# Substitutions in a minibinder against a YbhB/YbcL family protein

The target was a YbhB/YbcL family Raf kinase inhibitor-like protein from Accumulibacter sp., and the binder was an 88-residue minibinder. All structures and binding outcomes here were computed, not measured.

Target sequence: MADNAILPQRSAGNLKTNPNCLGDDVSPPVQWSNAPERTRSFVIFIDDQAGRIGLGVSHMVVHGIPTNVSSFAEGESSSAPQGDRFVAGKSTPALLGWFGPCPPRGNAPQHYVMTLIATTLEPGELAPGLTKAEVLKALEGGRALRAASHVFRHAH

Starting design: MVIDFDDWEDVDYEGFDVKVRIDGDFARAFIQDPDGDDFVPVFYRYDDDDDDDDDRFERVNVFARRDDGRLTDEDIVDIFQKVRRRFR

The binder's first strand paired with target Pro29, Gln31 and Ser33 through backbone hydrogen bonds. Binder Met1, Ile3 and Phe5 lay against a largely nonpolar surface including target Met114, Leu116 and Ala148, while the third and fourth strands covered the area around target Val113, Thr115 and Val151. Each candidate was compared with its parent, the best design so far.

## 1. F39W and F63N

Predicted binding held steady with F39W and F63N, and the parent stayed. On the fourth strand, tryptophan rested on target Ala144 as phenylalanine had, so its larger ring found no new partner. On the fifth, Asn63 lost a backbone hydrogen bond to target Gln49 and only grazed the surface.

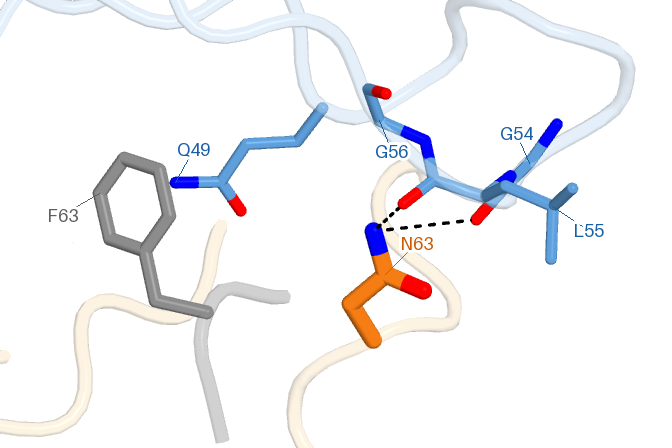
F63N near target Gln49, Leu55 and Gly56, with the old side chain gray, the new one orange and target residues blue. Each close-up shows one of several predicted models, with close polar atoms joined by dashes; the discussion ignores those that don't recur across predictions.

## 2. I3Q and F30Y

The I3Q/F30Y candidate was expected to bind far less avidly and was dropped. No reliable pose emerged. Binder Ile3 had packed against target Met114, Leu116 and Ala148, and Phe30, on the third strand, against target Thr115 and Ala147. Both substitutions added polar groups where burial may be costly, but neither was tested alone.

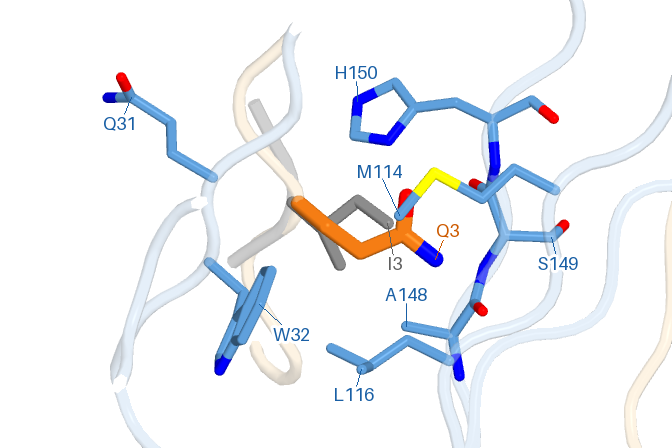
I3Q with target Met114, Leu116, Ala148 and His150.

## 3. R28H and R56N

For R28H with R56N, the prediction was a gain of affinity, making this the parent. On the third strand, Arg28 had formed a salt bridge with target Asp3. His28 hydrogen-bonded to target Asp3 and Ser149 and packed against Val151, while binder Arg21 took up the salt bridge. Helical position 56 made no lasting contact either way, so the compact, hydrogen-bonding histidine seemed the likelier contributor.

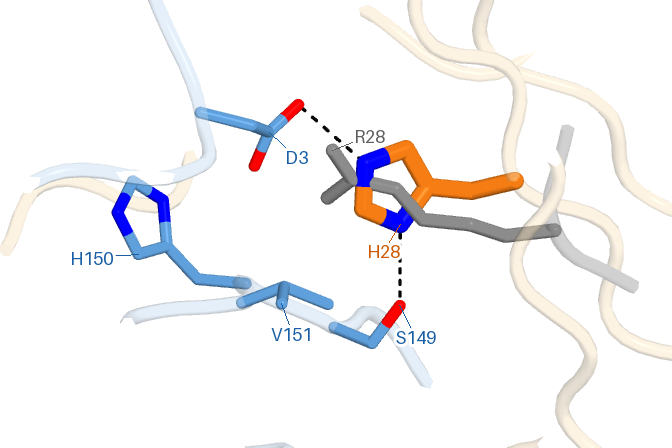
R28H with target Asp3, Ser149, His150 and Val151.

## 4. W8Y

Modelled binding improved with W8Y, which was carried forward. In the loop after the first strand, tryptophan had lain against target Ala148 and Ser149. Tyrosine kept the Ala148 contact and added a hydrogen bond to the Ser149 backbone. Its hydroxyl probably explained the gain, anchoring the ring to an exposed strand edge.

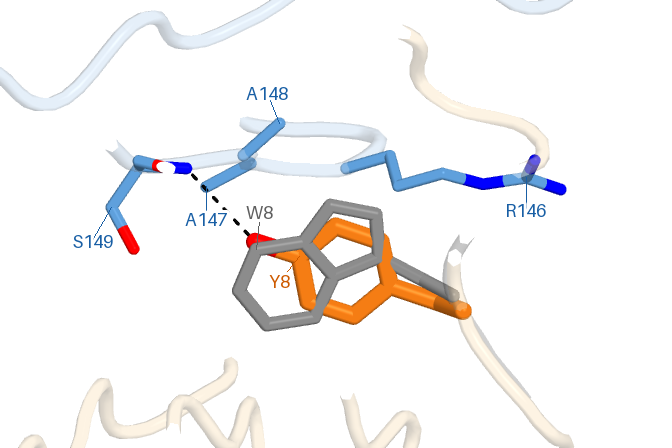
W8Y with target Arg146, Ala148 and Ser149.

## 5. H28P and F39A

The H28P/F39A candidate was predicted to bind much more weakly and was set aside. Pro28 lost histidine's hydrogen bonds to target Asp3 and Ser149, and proline, lacking a backbone NH, may also have disturbed the strand. Ala39 scarcely reached target Ala144, whereas phenylalanine had covered Ala144, Arg146 and Ala147. Either loss could have mattered.

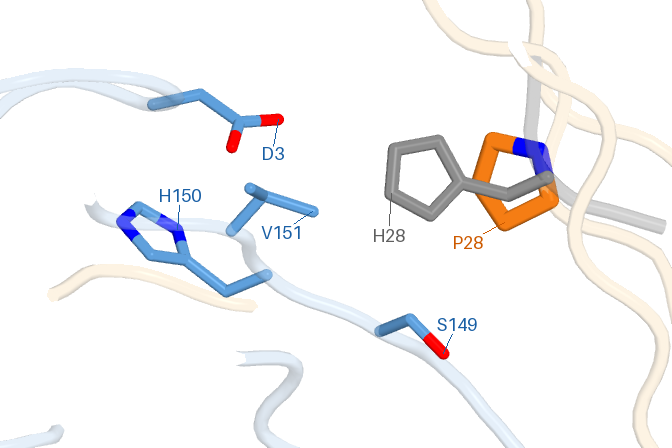
H28P with target Asp3, Ser149, His150 and Val151.

## 6. V2E and D37K

V2E with D37K left predicted affinity essentially unchanged, and neither was kept. Glu2 retained valine's packing on target Gln31 and added a hydrogen bond to it. In a binder loop, Lys37 rested on target Gly142, which aspartate had only brushed. Such peripheral contacts may gain little in competition with water.

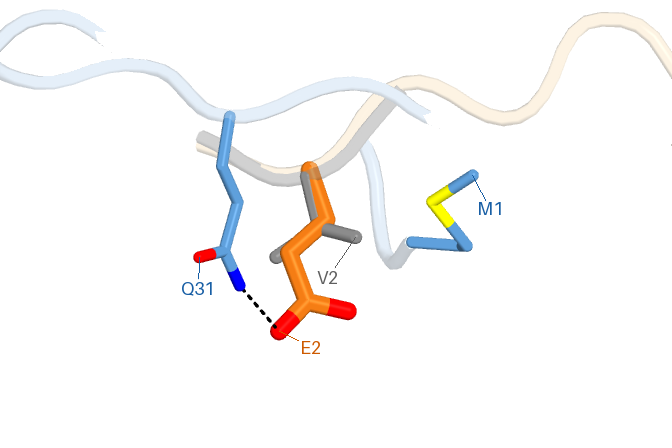
V2E with target Met1 and Gln31.

## 7. V60A and F63S

Computed binding stayed level with V60A and F63S, so the parent stood. Helical Ala60 gave up valine's packing on target Val113 and its backbone hydrogen bond to Gln49. Binder Phe63 had by now settled against target Phe45, Thr115, Ile117 and Leu136, and serine lost all of this. The contacts did not explain why so much was dispensable.

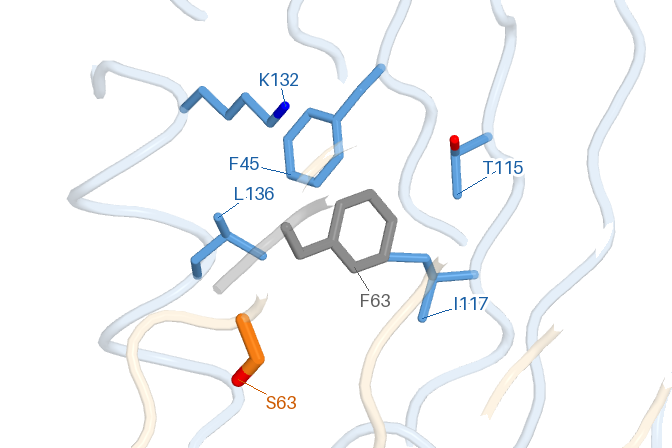
F63S with target Phe45, Thr115, Ile117 and Leu136.

## 8. V2S and F43W

The V2S/F43W candidate was expected to bind about as well as the parent and was not adopted. Ser2 touched target Gln31 as valine had. On the fourth strand, Trp43 extended phenylalanine's contact with target Val113 to His111 and Val151. There was apparently room for a larger ring, but no evident reward.

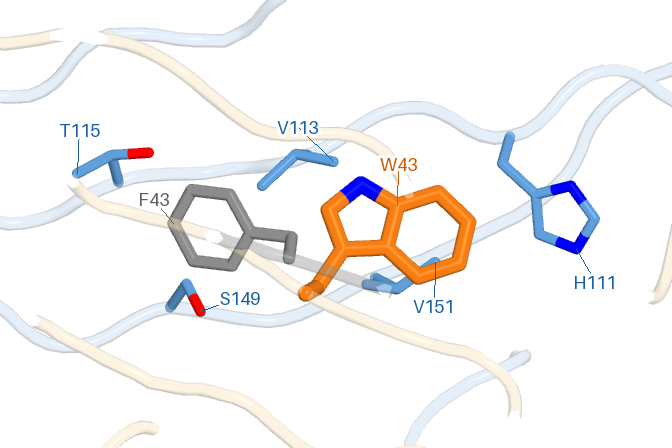
F43W with target His111, Val113 and Val151.

## 9. I3L and K19W

I3L with K19W gave no real change in predicted affinity, and the parent remained. Leu3 preserved the strand pairing and most of isoleucine's packing, losing target Met114 and gaining Ser149, consistent with a site that accepts aliphatic side chains. On the second strand, Trp19 still lay against target Arg146, without lysine's like charge, but the pair showed no benefit from that relief.

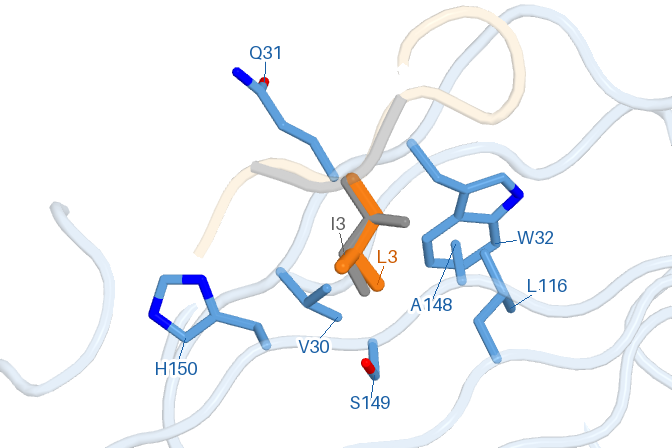
I3L with target Trp32, Leu116, Ala148 and His150.

## 10. D6A and F43Y

Modelled binding held steady with D6A and F43Y, which were not kept. Loop residue Ala6 touched target Asn34 as aspartate had, suggesting the charge was unnecessary. Tyr43 traded target Val113 for Val151, and its hydroxyl found no target partner.

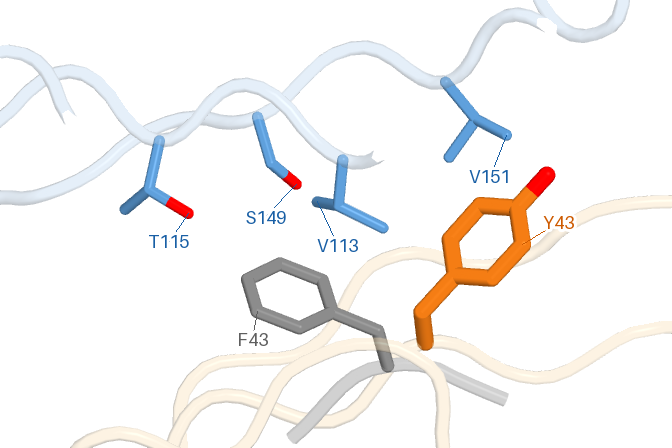
F43Y with target Val113, Thr115 and Val151.

## 11. D37K

The D37K candidate was predicted to bind much as the parent did, and was left behind. Where aspartate had skimmed target Gly141 and Gly142, Lys37 made a backbone-to-backbone hydrogen bond with Gly142. That bond needs no particular side chain, which may explain why reversing the charge mattered so little.

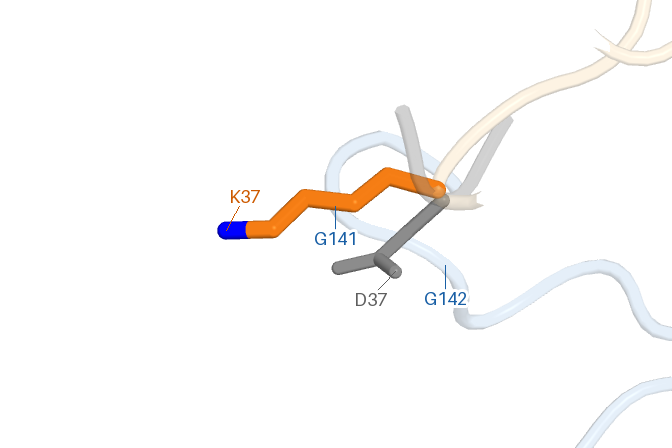
D37K with target Gly141 and Gly142.

## 12. P41V and R45L

For P41V with R45L, predicted affinity rose, and the candidate became the parent. Both sat on the fourth strand. Val41 packed on target Thr115, where proline had made no stable contact, and valine's branched side chain generally suits strands. Leu45 gave up arginine's hydrogen bond and packing with target His111. The pose also shifted, and the backbone of binder Phe5 gained a hydrogen bond to target Arg146, so the credit could not be assigned.

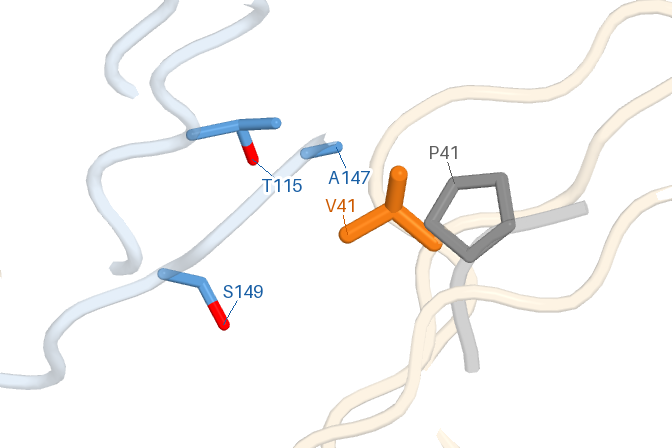
P41V with target Thr115, Ala147 and Ser149.

## 13. M1I and Y8L

Computed binding deteriorated with M1I and Y8L, and both were discarded. Ile1 kept methionine's contacts, including target Val30, Met114 and Phe152. Leu8 lost tyrosine's packing on target Ala148 and hydrogen bond to the Ser149 backbone, touching Arg146 instead. That loss was the likelier cause, in keeping with the earlier W8Y result.

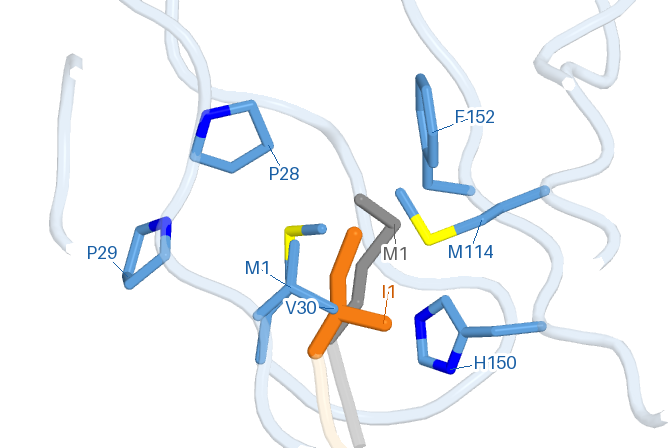
M1I with target Pro28, Val30, Met114 and Phe152.

## 14. E58I and V60Q

The E58I/V60Q candidate was expected to bind more avidly and replaced the parent. Neither helical position had been in steady contact with the target, and afterward only Gln60 grazed target Gln49. Binder Arg66 even lost a salt bridge with target Glu140. The contacts did not account for the gain.

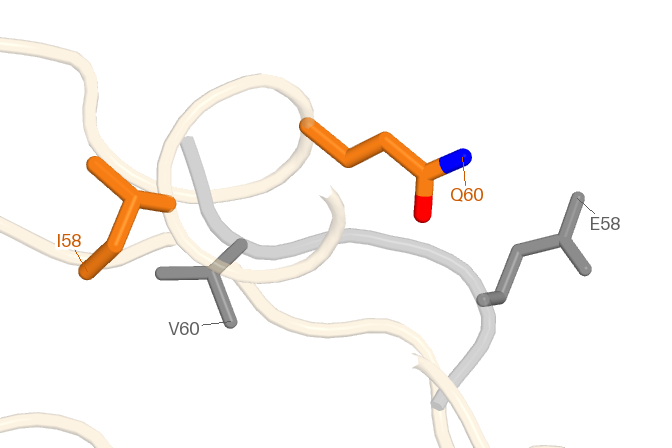
V60Q and E58I, with no target residue close enough to draw.

## 15. V2E and F57A

V2E with F57A brought a large predicted loss of affinity, and the parent stayed. Glu2 again added a hydrogen bond to target Gln31, as it had in a neutral candidate. Helical position 57 had no steady target contact as either residue, yet binder Phe39 lost its packing on target Leu136.

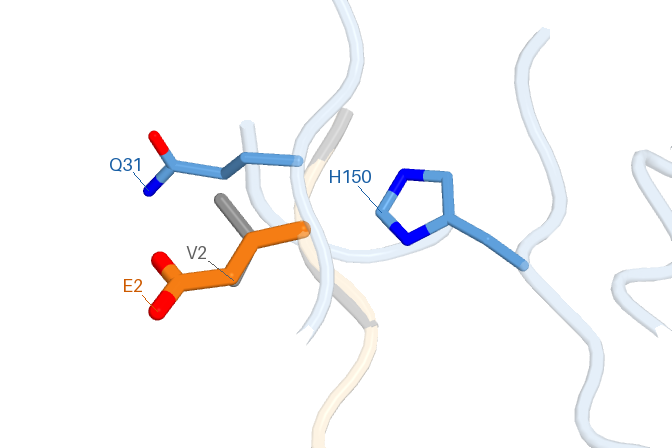
V2E with target Gln31 and His150.

## 16. F57A

Modelled binding fell sharply with F57A alone, and it was not kept. This substitution was therefore enough to explain the previous loss. Although position 57 stayed off the interface, binder Phe39 again left target Leu136, and Phe43 left target His111. The ring may support the binder's own fold and so position its binding face.

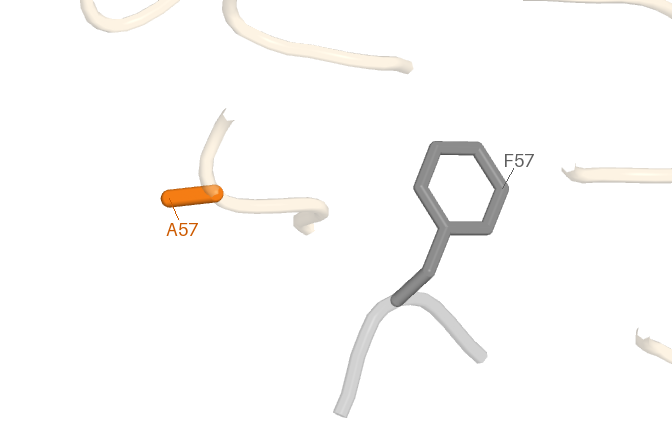
F57A, with no target residue close enough to draw.

## The best design

Candidate 14 was the best overall, carrying W8Y, R28H, P41V, R45L, R56N, E58I and V60Q. It had a confidently modelled interface and was predicted to bind far better than the start.

Final design: MVIDFDDYEDVDYEGFDVKVRIDGDFAHAFIQDPDGDDFVVVFYLYDDDDDDDDDNFIRQNVFARRDDGRLTDEDIVDIFQKVRRRFR

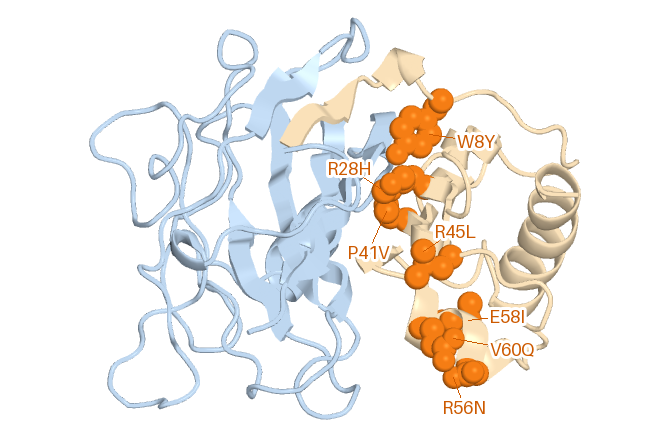
The final complex, with the target pale blue, the binder pale orange and side chains that differ from the start as orange spheres.

## What the target wants

The predictions favored a first strand paired with target Pro29, Gln31 and Ser33, with nonpolar side chains at binder positions 1, 3 and 5. They favored rings that also hydrogen-bond around target Ser149: tyrosine at 8 and, less directly shown, histidine at 28. Binder Phe30 and Phe39 covered the surface near target Ala147 and Ala144, Val41 met target Thr115, and any of three aromatics served at 43. Binder positions 2, 6, 37 and 63 tolerated the changes tried.

The clearest thing to avoid was cutting Phe57 to alanine, despite its lack of target contact. The predictions also disfavored added polarity at 3 and 30, proline at 28 with alanine at 39, and leucine at 8 with isoleucine at 1, though each was tested only as a pair.